# A helical minibinder against cAMP-dependent protein kinase

The surface this binder covered on cAMP-dependent protein kinase ran from the target's N-terminal helix across to a patch of loops and short helices in the kinase domain, mixing greasy side chains with charged and polar ones. The binder was a 64-residue miniprotein with two helices. Every complex described here was modeled, and every binding outcome is a prediction drawn from those models.

Target sequence: MAATFVANHLLSTIDEEFQEPAPLLTKAVQSAPTAATAVESPAPPLLSTPAGAESTPVVSQPAIRAGNFTNGSIRGYSLQDFELLETLGTGTFGRVYLCRYVGSEQYYAMKVLKKAEVVRLKQVEHINSEKDILSQLNHPFIVNLFCTFQDEKCVYMLLEYVCGGELFSHLRRAGRFSNDMTKFYAAEIVSAIEFMHARNIIYRDLKPENLLLDSKGHVKIADFGFAKKVDDRTWTLCGTPEYLAPEIIQSKGHGKAVDWWALGILIYEMLAGYPPFYDENPFGIYEKILAGKIAFPSNFDVNAKDLIKRLLTADRTKRLGNLKGGAEDVKQHKWFKNVNWVALVHKQIRAPIIPTIRHPGDTSNFGRMRRCNIWRPGF

Starting binder: SRALRRMAKREMKKFVRAIERALIRKERELGGGNPEKYLEEIEEYVRMFEIFLEYYRQILAANQ

This is the structural model for those sequences.
Amino acid sequence: MAATFVANHLLSTIDEEFQEPAPLLTKAVQSAPTAATAVESPAPPLLSTPAGAESTPVVSQPAIRAGNFTNGSIRGYSLQDFELLETLGTGTFGRVYLCRYVGSEQYYAMKVLKKAEVVRLKQVEHINSEKDILSQLNHPFIVNLFCTFQDEKCVYMLLEYVCGGELFSHLRRAGRFSNDMTKFYAAEIVSAIEFMHARNIIYRDLKPENLLLDSKGHVKIADFGFAKKVDDRTWTLCGTPEYLAPEIIQSKGHGKAVDWWALGILIYEMLAGYPPFYDENPFGIYEKILAGKIAFPSNFDVNAKDLIKRLLTADRTKRLGNLKGGAEDVKQHKWFKNVNWVALVHKQIRAPIIPTIRHPGDTSNFGRMRRCNIWRPGF
Amino acid sequence: SRALRRMAKREMKKFVRAIERALIRKERELGGGNPEKYLEEIEEYVRMFEIFLEYYRQILAANQ
């Protein structure tokens, strides 16, 4: 009886959540009654330049720098200052394009969010948080936000173009990474987590898809759609199923410790080629996370195994990275023994994969590789 | 993105069926002898549902 009552309530929630658009909205669209009217009303192009306004600066322009921005274009940039090129991918809340500063060879990534969809899906606070957080961060392994602007229909975020593609693509192509390769990427990510946590920022979406490689193969953490500034704890349910810490699933409030858990998942996935808690059904994934049993392949490095076990500790008060020493306890783990952390942060250690880049606007490292699972969207 | 919405709805309903089956099994295992523990199981499964619902909500937002 109780089980059926719960199931019926959840089914009702699903029907409400995935309801077709309201008939009044459909009626309003259909009250523009002629195909000729729809054909005659080209949307104002988001990429339009004013007629006769041709800017062809042949000489190099000063690079756009990260800084504060406000609605009202304090910096004076708008969509017409950029030529939108091909799609690089989809972020948490929008589509990402390669773009070029008009009249230059300066390439950027442009994240484009439709205001109507952001409001309809109740994501306004996440977008503002992403904007605020990225504008505060300046770190070698975190993507730069240069500016934002908007027009009537869209919000635009101008981001550093990180041309080496997703670490996810490189990992899937290789099958798995060696111990030394994994250590290099993990160490760069630890440095970035340390920097964010020192500013009370939690990232909450650490996974290979959100890690890009620059032209020299160094990591850039991208997509801050779930990042949040928190003094202690937050209760927002977000993240990717395979990477979720137990306290998120259990709604006990969560904080900085969730990023250390996700690092444990990430290190395991880089070494094994698959995440430690996997099931065809996301319900099964969550049961495995809560059970906390980790199966390691044979020949798994002993020090990496120890680190992963200490990061994947269900009790966050005992989790490595969330102890009194914070990030330093992670950096001092024996698996990281030979890492020169100062040289690492200055990008003085050669990356194990140097992406092939033929020119500054080369997008050949961006392609479609996704986690395959029967419950994931395949479209 | 109508196809994506329909797929998400179908997968969410499959998830609810799995929750219902799991709760029926837990009810039998407890034999009605520990209603507080059974309520804790219900809350945990509802939370798993909410996480998965939010995941699809975000996928729909990303793919507009």
């Amino acid at each position: 009886m109780a089980a059926t009552f719960v199931a019926n309530h959840l089914l009702s929630t699903i029907d409400e959540e995935f309801q077709e658009p309201a008939p009044l909205l459909t009626k309003a669209v259909q009250s523009a009654p002629t195909a000729a009217t729809a054909v005659e009303s080209p949307a104002p192009p988001l990429l339009s330049t004013p007629a006769g306004a041709e800017s062809t600066p042949v000489v190099s322009q000063p690079a756009i720098r990260a800084g504060n921005f406000t609605n009202g274009s304090i910096r004076g940039y708008s969509l017409q200052d950029f030529e939108l090129l091909e799609t690089l991918g989809t972020g948490t809340f929008g589509r990402v394009y390669l773009c070029r500063y008009v009249g230059s060879e300066q390439y950027y990534a442009m994240k484009v969010l439709k205001k109507a969809e952001v409001v309809r899906l109740k994501q306004v606070e996440h977008i503002n948080s992403e904007k605020d957080i990225l504008s505060q961060l300046n770190h070698p392994f975190i993507v730069n936000l240069f500016c934002t602007f908007q027009d009537e229909k869209c919000v635009y975020m101008l981001l550093e173009y990180v041309c080496g593609g997703e670490l996810f693509s490189h990992l899937r192509r290789a099958g798995r990474f060696s111990n030394d390769m994994t250590k290099f990427y993990a160490a760069e990510i630890v440095s970035a987590i340390e920097f964010m946590h020192a500013r009370n920022i939690i990232y909450r979406d650490l996974k290979p898809e959100n890690l890009l490689l620059d032209s020299k193969g160094h990591v850039k953490i991208a997509d801050f759609g779930f990042a949040k500034k928190v003094d202690d704890r937050t209760w927002t349910l977000c993240g990717t199923p395979e990477y979720l810490a137990p306290e998120i699933i259990q709604s006990k409030g969560h904080g900085k410790a969730v990023d250390w858990w996700a690092l444990g998942i990430l290190i395991y996935e880089m070494l094994a080629g698959y995440p430690p808690f996997y099931d065809e059904n996301p319900f099964g994934i969550y049961e495995k996370i809560l059970a906390g049993k980790i199966a390691f392949p044979s020949n798994f490095d002993v020090n990496a195994k120890d680190l992963i076990k200490r990061l994947l500790t269900a009790d966050r008060t005992k989790r490595l990275g969330n102890l009194k020493g914070g990030a330093e306890d992670v950096k001092q783990h024996k698996w990281f023994k030979n890492v020169n952390w100062v040289a690492l942060v200055h990008k003085q250690i050669r990356a194990p994969i140097i992406p092939t880049i033929r020119h500054p606007g080369d997008t050949s490292n961006f392609g479609r590789m996704r986690r395959c699972n029967i419950w994931r969207p395949g479209f | 993105s109508r196809a994506l919405r329909r797929m998400a709805k179908r997968e969410m309903k499959k998830f609810v069926r799995a929750i219902e089956r799991a709760l029926i099994r837990k009810e039998r295992e407890l034999g009605g002898g520990n209603p507080e523990k059974y309520l804790e199981e219900i809350e945990e499964y509802v939370r798993m549902f909410e996480i998965f619902l939010e995941y699809y909500r975000q996928i729909l937002a990303a793919n507009q």

Each round tested one or more mutations on the baseline, the best design up to that point.

## Along the first helix

Round 1 tried F15M, which was expected to leave affinity about the same. In the binder's first helix, F15 had packed against target F283, and methionine kept that contact while also reaching P282. Elsewhere a few contacts formed, and binder F52 lost target W375. A flexible nonpolar chain apparently served as well as the ring, and the starting design remained the baseline.

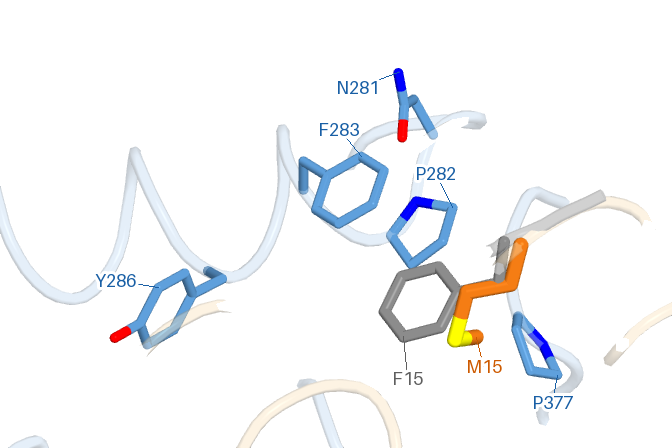
F15M near target P282, F283 and Y286, with the old side chain in gray, the new one in orange and target residues in blue. Dashes in these pictures mark polar contacts in a single prediction; the description keeps to bonds found in a majority of the models.

In round 2, A3E also made no real difference to predicted affinity and was not kept. Neither alanine nor glutamate at this position, near the binder's N-terminus, held a steady contact with the target, so the added charge probably had little to act on.

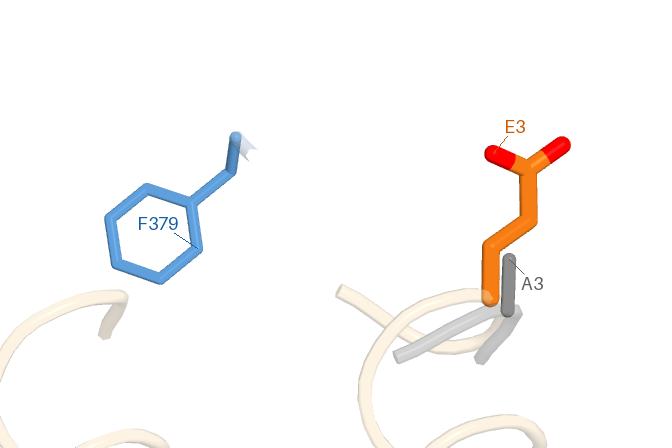
A3E beside target F379.

K13N, in round 3, was expected to reduce affinity. The binder's lysine had done two jobs, laying its hydrocarbon stem against target L11 and I14 and forming a salt bridge with D15. The variant could not be placed confidently on the target, but a short, neutral asparagine would plausibly do neither job well.

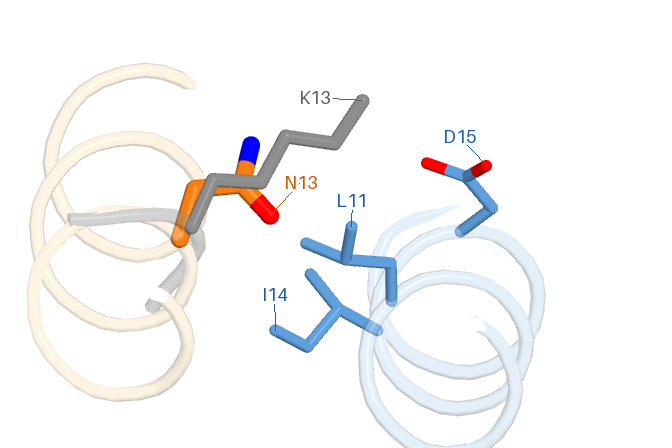
K13N with target L11, I14 and D15.

## Across both helices

Round 4 combined R5K/A22I/L60N, and predicted affinity fell sharply. Binder R5 and L60 had packed on target F18 from opposite helices, while A22 lay against F283. Asparagine put a polar group in a greasy spot, and isoleucine may have crowded the alanine's space. With no reliable model of the complex, neither effect could be singled out. The baseline stood.

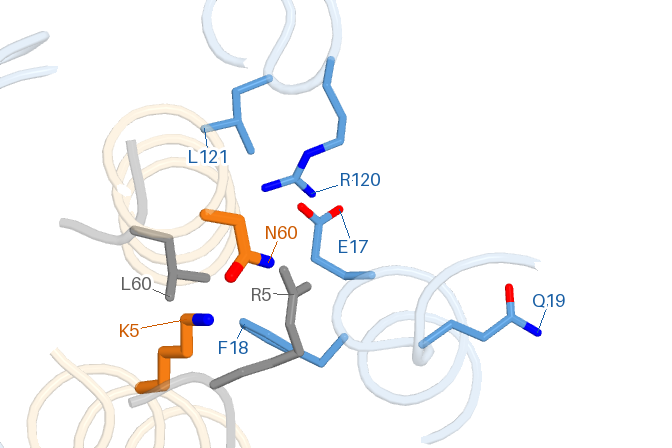
R5K and L60N near target F18 and R120, with the variant laid onto the baseline's pose.

For round 5, N63I was expected to weaken binding and was dropped. N63, at the end of the binder's second helix, had only grazed target T90, and the variant's placement was uncertain. So slight a contact did not explain the loss.

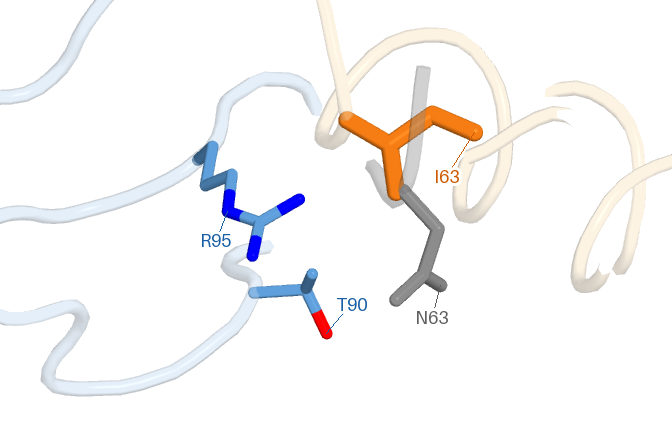
N63I near target T90 and R95.

Round 6 brought R47L/F49I/E54W, all on the second helix, and a large expected reduction in affinity. Binder R47 had hydrogen-bonded to target S251 and the backbone of I249 and Q250, which a leucine side chain cannot do. F49 had covered target L10, T13 and I14, while E54 only brushed Q123 and L237. Lost hydrogen bonds, thinner packing or the bulky tryptophan could each have contributed, but no dependable pose emerged, and the variant was set aside.

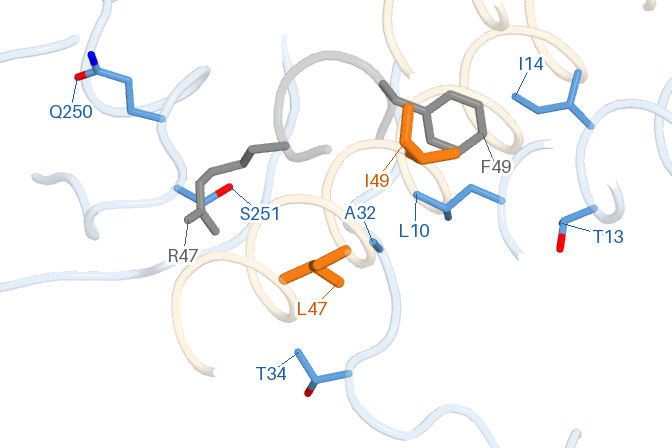
F49I and R47L with target L10, T13, I14, Q250 and S251.

With M48W/F49I/Q58M in round 7, affinity was again expected to drop, so the baseline held. Binder M48 had fitted against target F283 and Y286, and Q58 against F226. A rigid tryptophan may not have fitted where methionine could bend. F49I was shared with round 6, making it a suspect, though it was never tested alone and this complex was also uncertain.

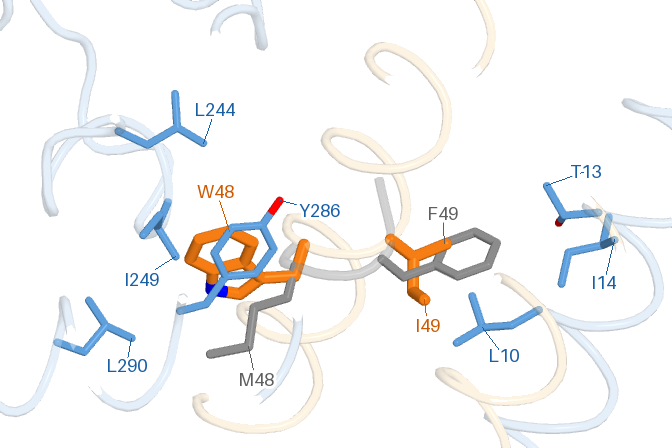
M48W and F49I near target L10, I14, Y286 and L290, with the variant superimposed on the baseline's pose.

Round 8 tested F15Y/E50D/L60V, which was expected to reduce affinity greatly and was discarded. Tyrosine added a hydroxyl to the binder ring facing target F283, and aspartate shortened a side chain that scarcely met L237. Valine offered less reach toward target F18 than leucine had, and it suits helices less well. The modeling found no convincing arrangement to separate these possibilities.

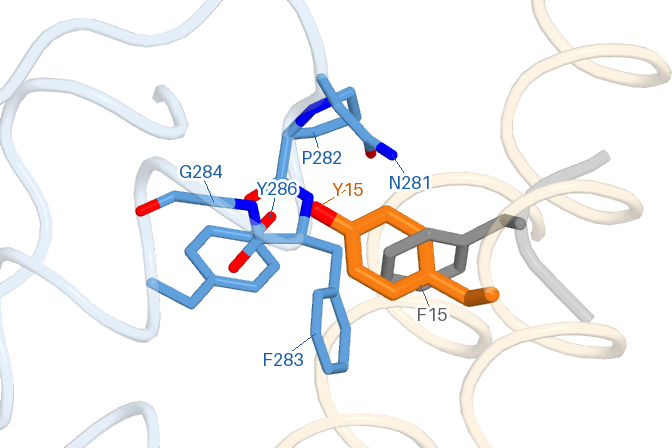
F15Y near target P282, F283 and Y286, with the variant placed in the baseline's pose.

In round 9, L23Y/I24V/I51A lowered predicted affinity and was not retained. Binder L23 had rested on target A3 and V6, with I24 at the edge of that contact. I51 had packed against target L237, L244 and I249, so alanine may have left a hydrophobic gap. That remained a guess, given the accompanying mutations and an unresolved binding mode.

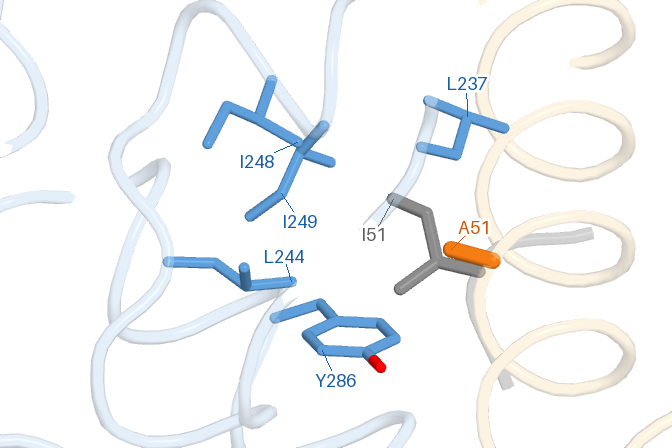
I51A among target L237, L244, I249 and Y286, with the variant overlaid on the baseline's pose.

R5K/A8V/I19T followed in round 10, with weaker binding expected. Binder R5 and A8 had both touched target F18, and I19 lightly met L10 and F283. Valine and threonine both favor helices less than the residues they replaced, and valine might also have crowded F18. No trustworthy pose was available to check, and the baseline was unchanged.

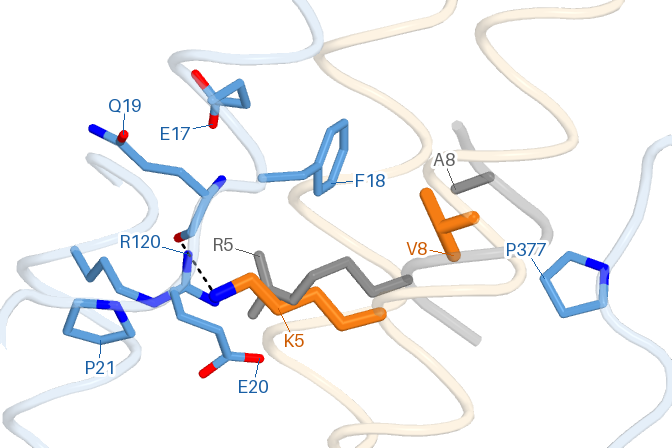
R5K and A8V near target F18, E20 and R120.

Round 11, V16L/E54R/A62S, was expected to reduce affinity and was also left behind. Binder V16 had nestled among target A7, L10 and L11, where leucine may have been too long. E54R reversed a charge near target Q123, and A62S added a hydroxyl where alanine had met T92. The variant's position on the target was unclear, as was the cause.

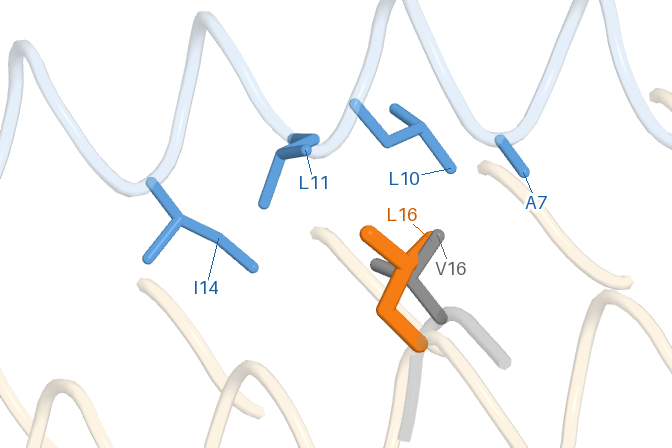
V16L with target A7, L10, L11 and I14.

## Around target I249 and F283

Round 12 made the single mutation R47H, which was expected to enhance affinity greatly. Arginine had hydrogen-bonded to target S251 and the backbone of I249 and Q250. Histidine gave up those bonds for one to the backbone of I248, kept the packing on I249 and S251, and added L237. A compact ring able to both pack and hydrogen-bond seemed to suit this partly greasy site better than a long, charged chain.

Other contacts shifted too. Binder A18 settled on target F283, M48 reached L290 and M7 met W375, while I51 lost L244 and Y55 lost its hydrogen bond to R376. This design became the baseline.

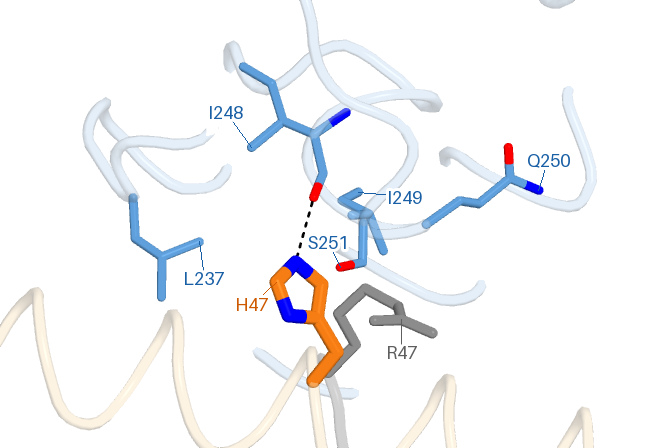
R47H with target L237, I248, I249, Q250 and S251.

In round 13, A18K was expected to reduce affinity steeply and was rejected. Binder A18 had packed on target F283, and lysine touched both F283 and N281. Despite that extra contact and some gains elsewhere, binder M7 lost target W375, M48 lost L290 and I51 lost L237. The long, charged side chain may have nudged the binder out of its close fit.

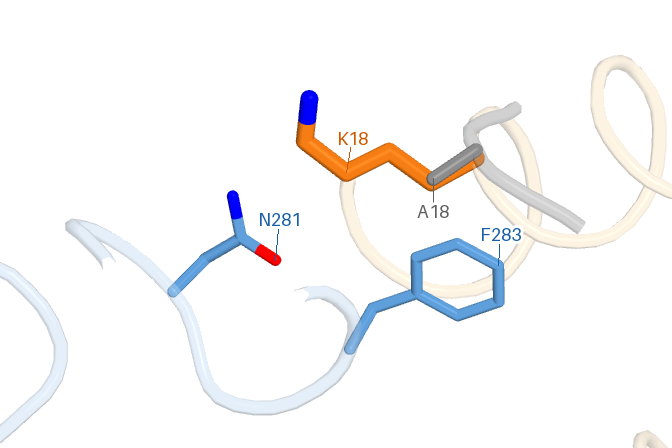
A18K beside target N281 and F283.

Round 14 tried M7V/A18G/F49S, for another large expected loss of affinity. All three binder side chains shrank: M7 had lain along target W375, R376 and P377, A18 on F283, and F49 on L10, T13 and I14. Stripping that much nonpolar surface, while putting glycine in a helix, was a plausible cause, though the complex could not be modeled with confidence. The R47H design stayed the baseline.

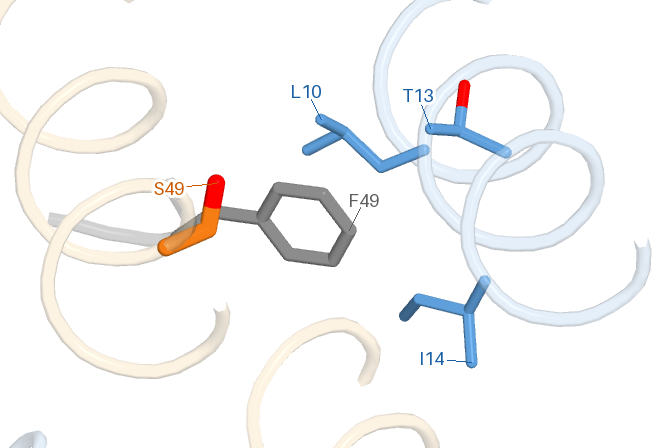
F49S with target L10, T13 and I14.

F15M/E44L/F52H, in round 15, was expected to enhance affinity. Binder M15 kept the contacts with target P282, F283 and Y286 that phenylalanine made in this baseline. E44 had packed on target L290, and leucine, a more natural partner for greasy side chains, also reached I249. F52 had touched target P282 and W375, whereas histidine packed on P241, P282 and Y286 and hydrogen-bonded to Y286.

Binder K14 also gained a backbone hydrogen bond with target N281, while M7 and E11 lost W375 and Y45 lost a hydrogen bond to E287. F15M alone had been neutral on the starting design, which hinted at the other two mutations without isolating either. All three were carried forward.

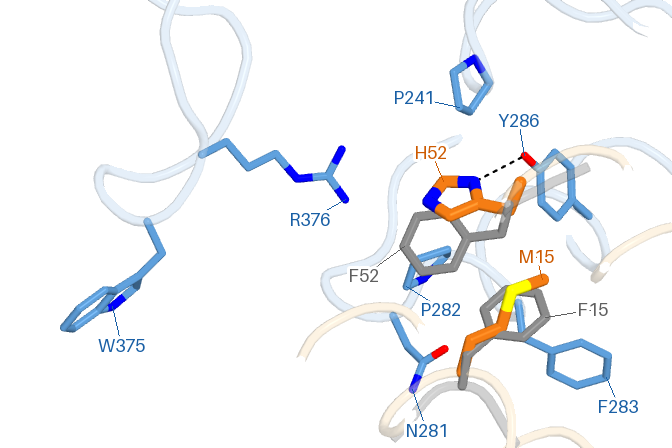
F15M and F52H near target P241, P282, F283, Y286 and W375.

## Facing the target's N-terminal helix

Round 16 introduced R10L/L23H/V46Y, which was expected to reduce affinity. Binder position 10 had no steady contact before or after. H23 touched target A3 and V6 as leucine had, but with a polar ring, and Y46 packed on target L10 where valine had only skimmed V6. Meanwhile, binder I42 lost target V6 and M48 lost L290. The larger rings may have disturbed neighboring packing, and the mutations were not kept.

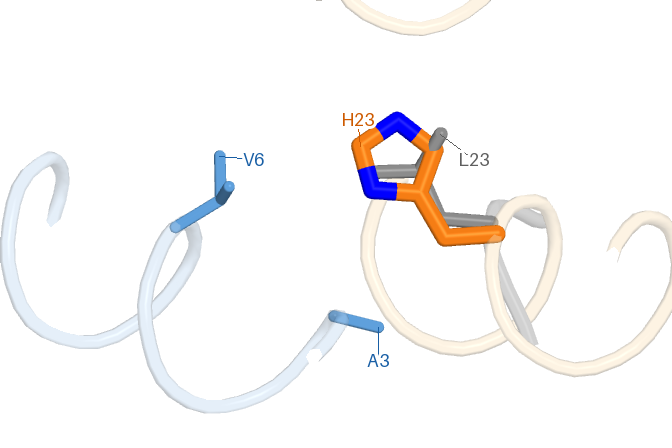
L23H with target A3 and V6.

## What this target wants from a binder

The best design was the one from round 15, carrying F15M/E44L/R47H/F52H, and its predicted affinity was far better than that of the start.

Final binder: SRALRRMAKREMKKMVRAIERALIRKERELGGGNPEKYLEEIELYVHMFEIHLEYYRQILAANQ

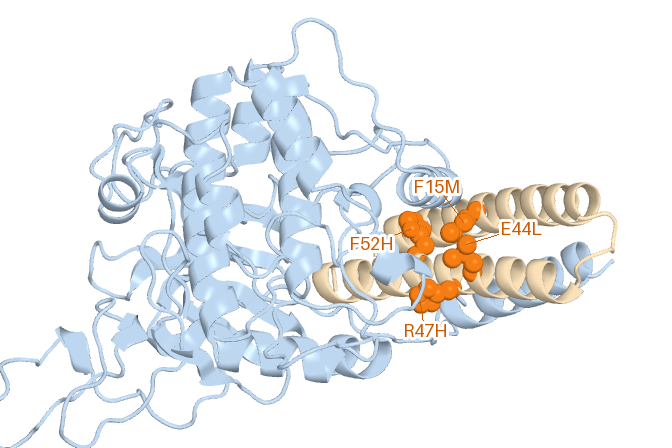
The final complex, with the target in pale blue, the binder in pale orange and the side chains that differ from the start as orange spheres.

Along the target's N-terminal helix, the predictions favored nonpolar cover from binder V16, L23, F49 and L60, although the evidence for each came only from combined mutations. They also favored lysine over asparagine at binder position 13, where a long, positive side chain could both pack and pair with target D15.

On the kinase domain, the clearest preference was histidine at binder position 47, packing on target L237 and I249 and bonding to the I248 backbone. The models favored alanine over lysine at position 18, against target F283, and accepted phenylalanine or methionine at 15. Binder M48 and I51 supplied hydrophobic packing around target I249 and Y286. Leucine at 44 and a hydrogen-bonding histidine at 52 were favored as part of a set with M15.

The predictions argued against a long, charged residue at binder position 18, shrinking several packing side chains at once, and isoleucine at position 63, though that last result went unexplained. Extra contact at a mutated position was no guarantee of better predicted affinity when packing elsewhere was lost.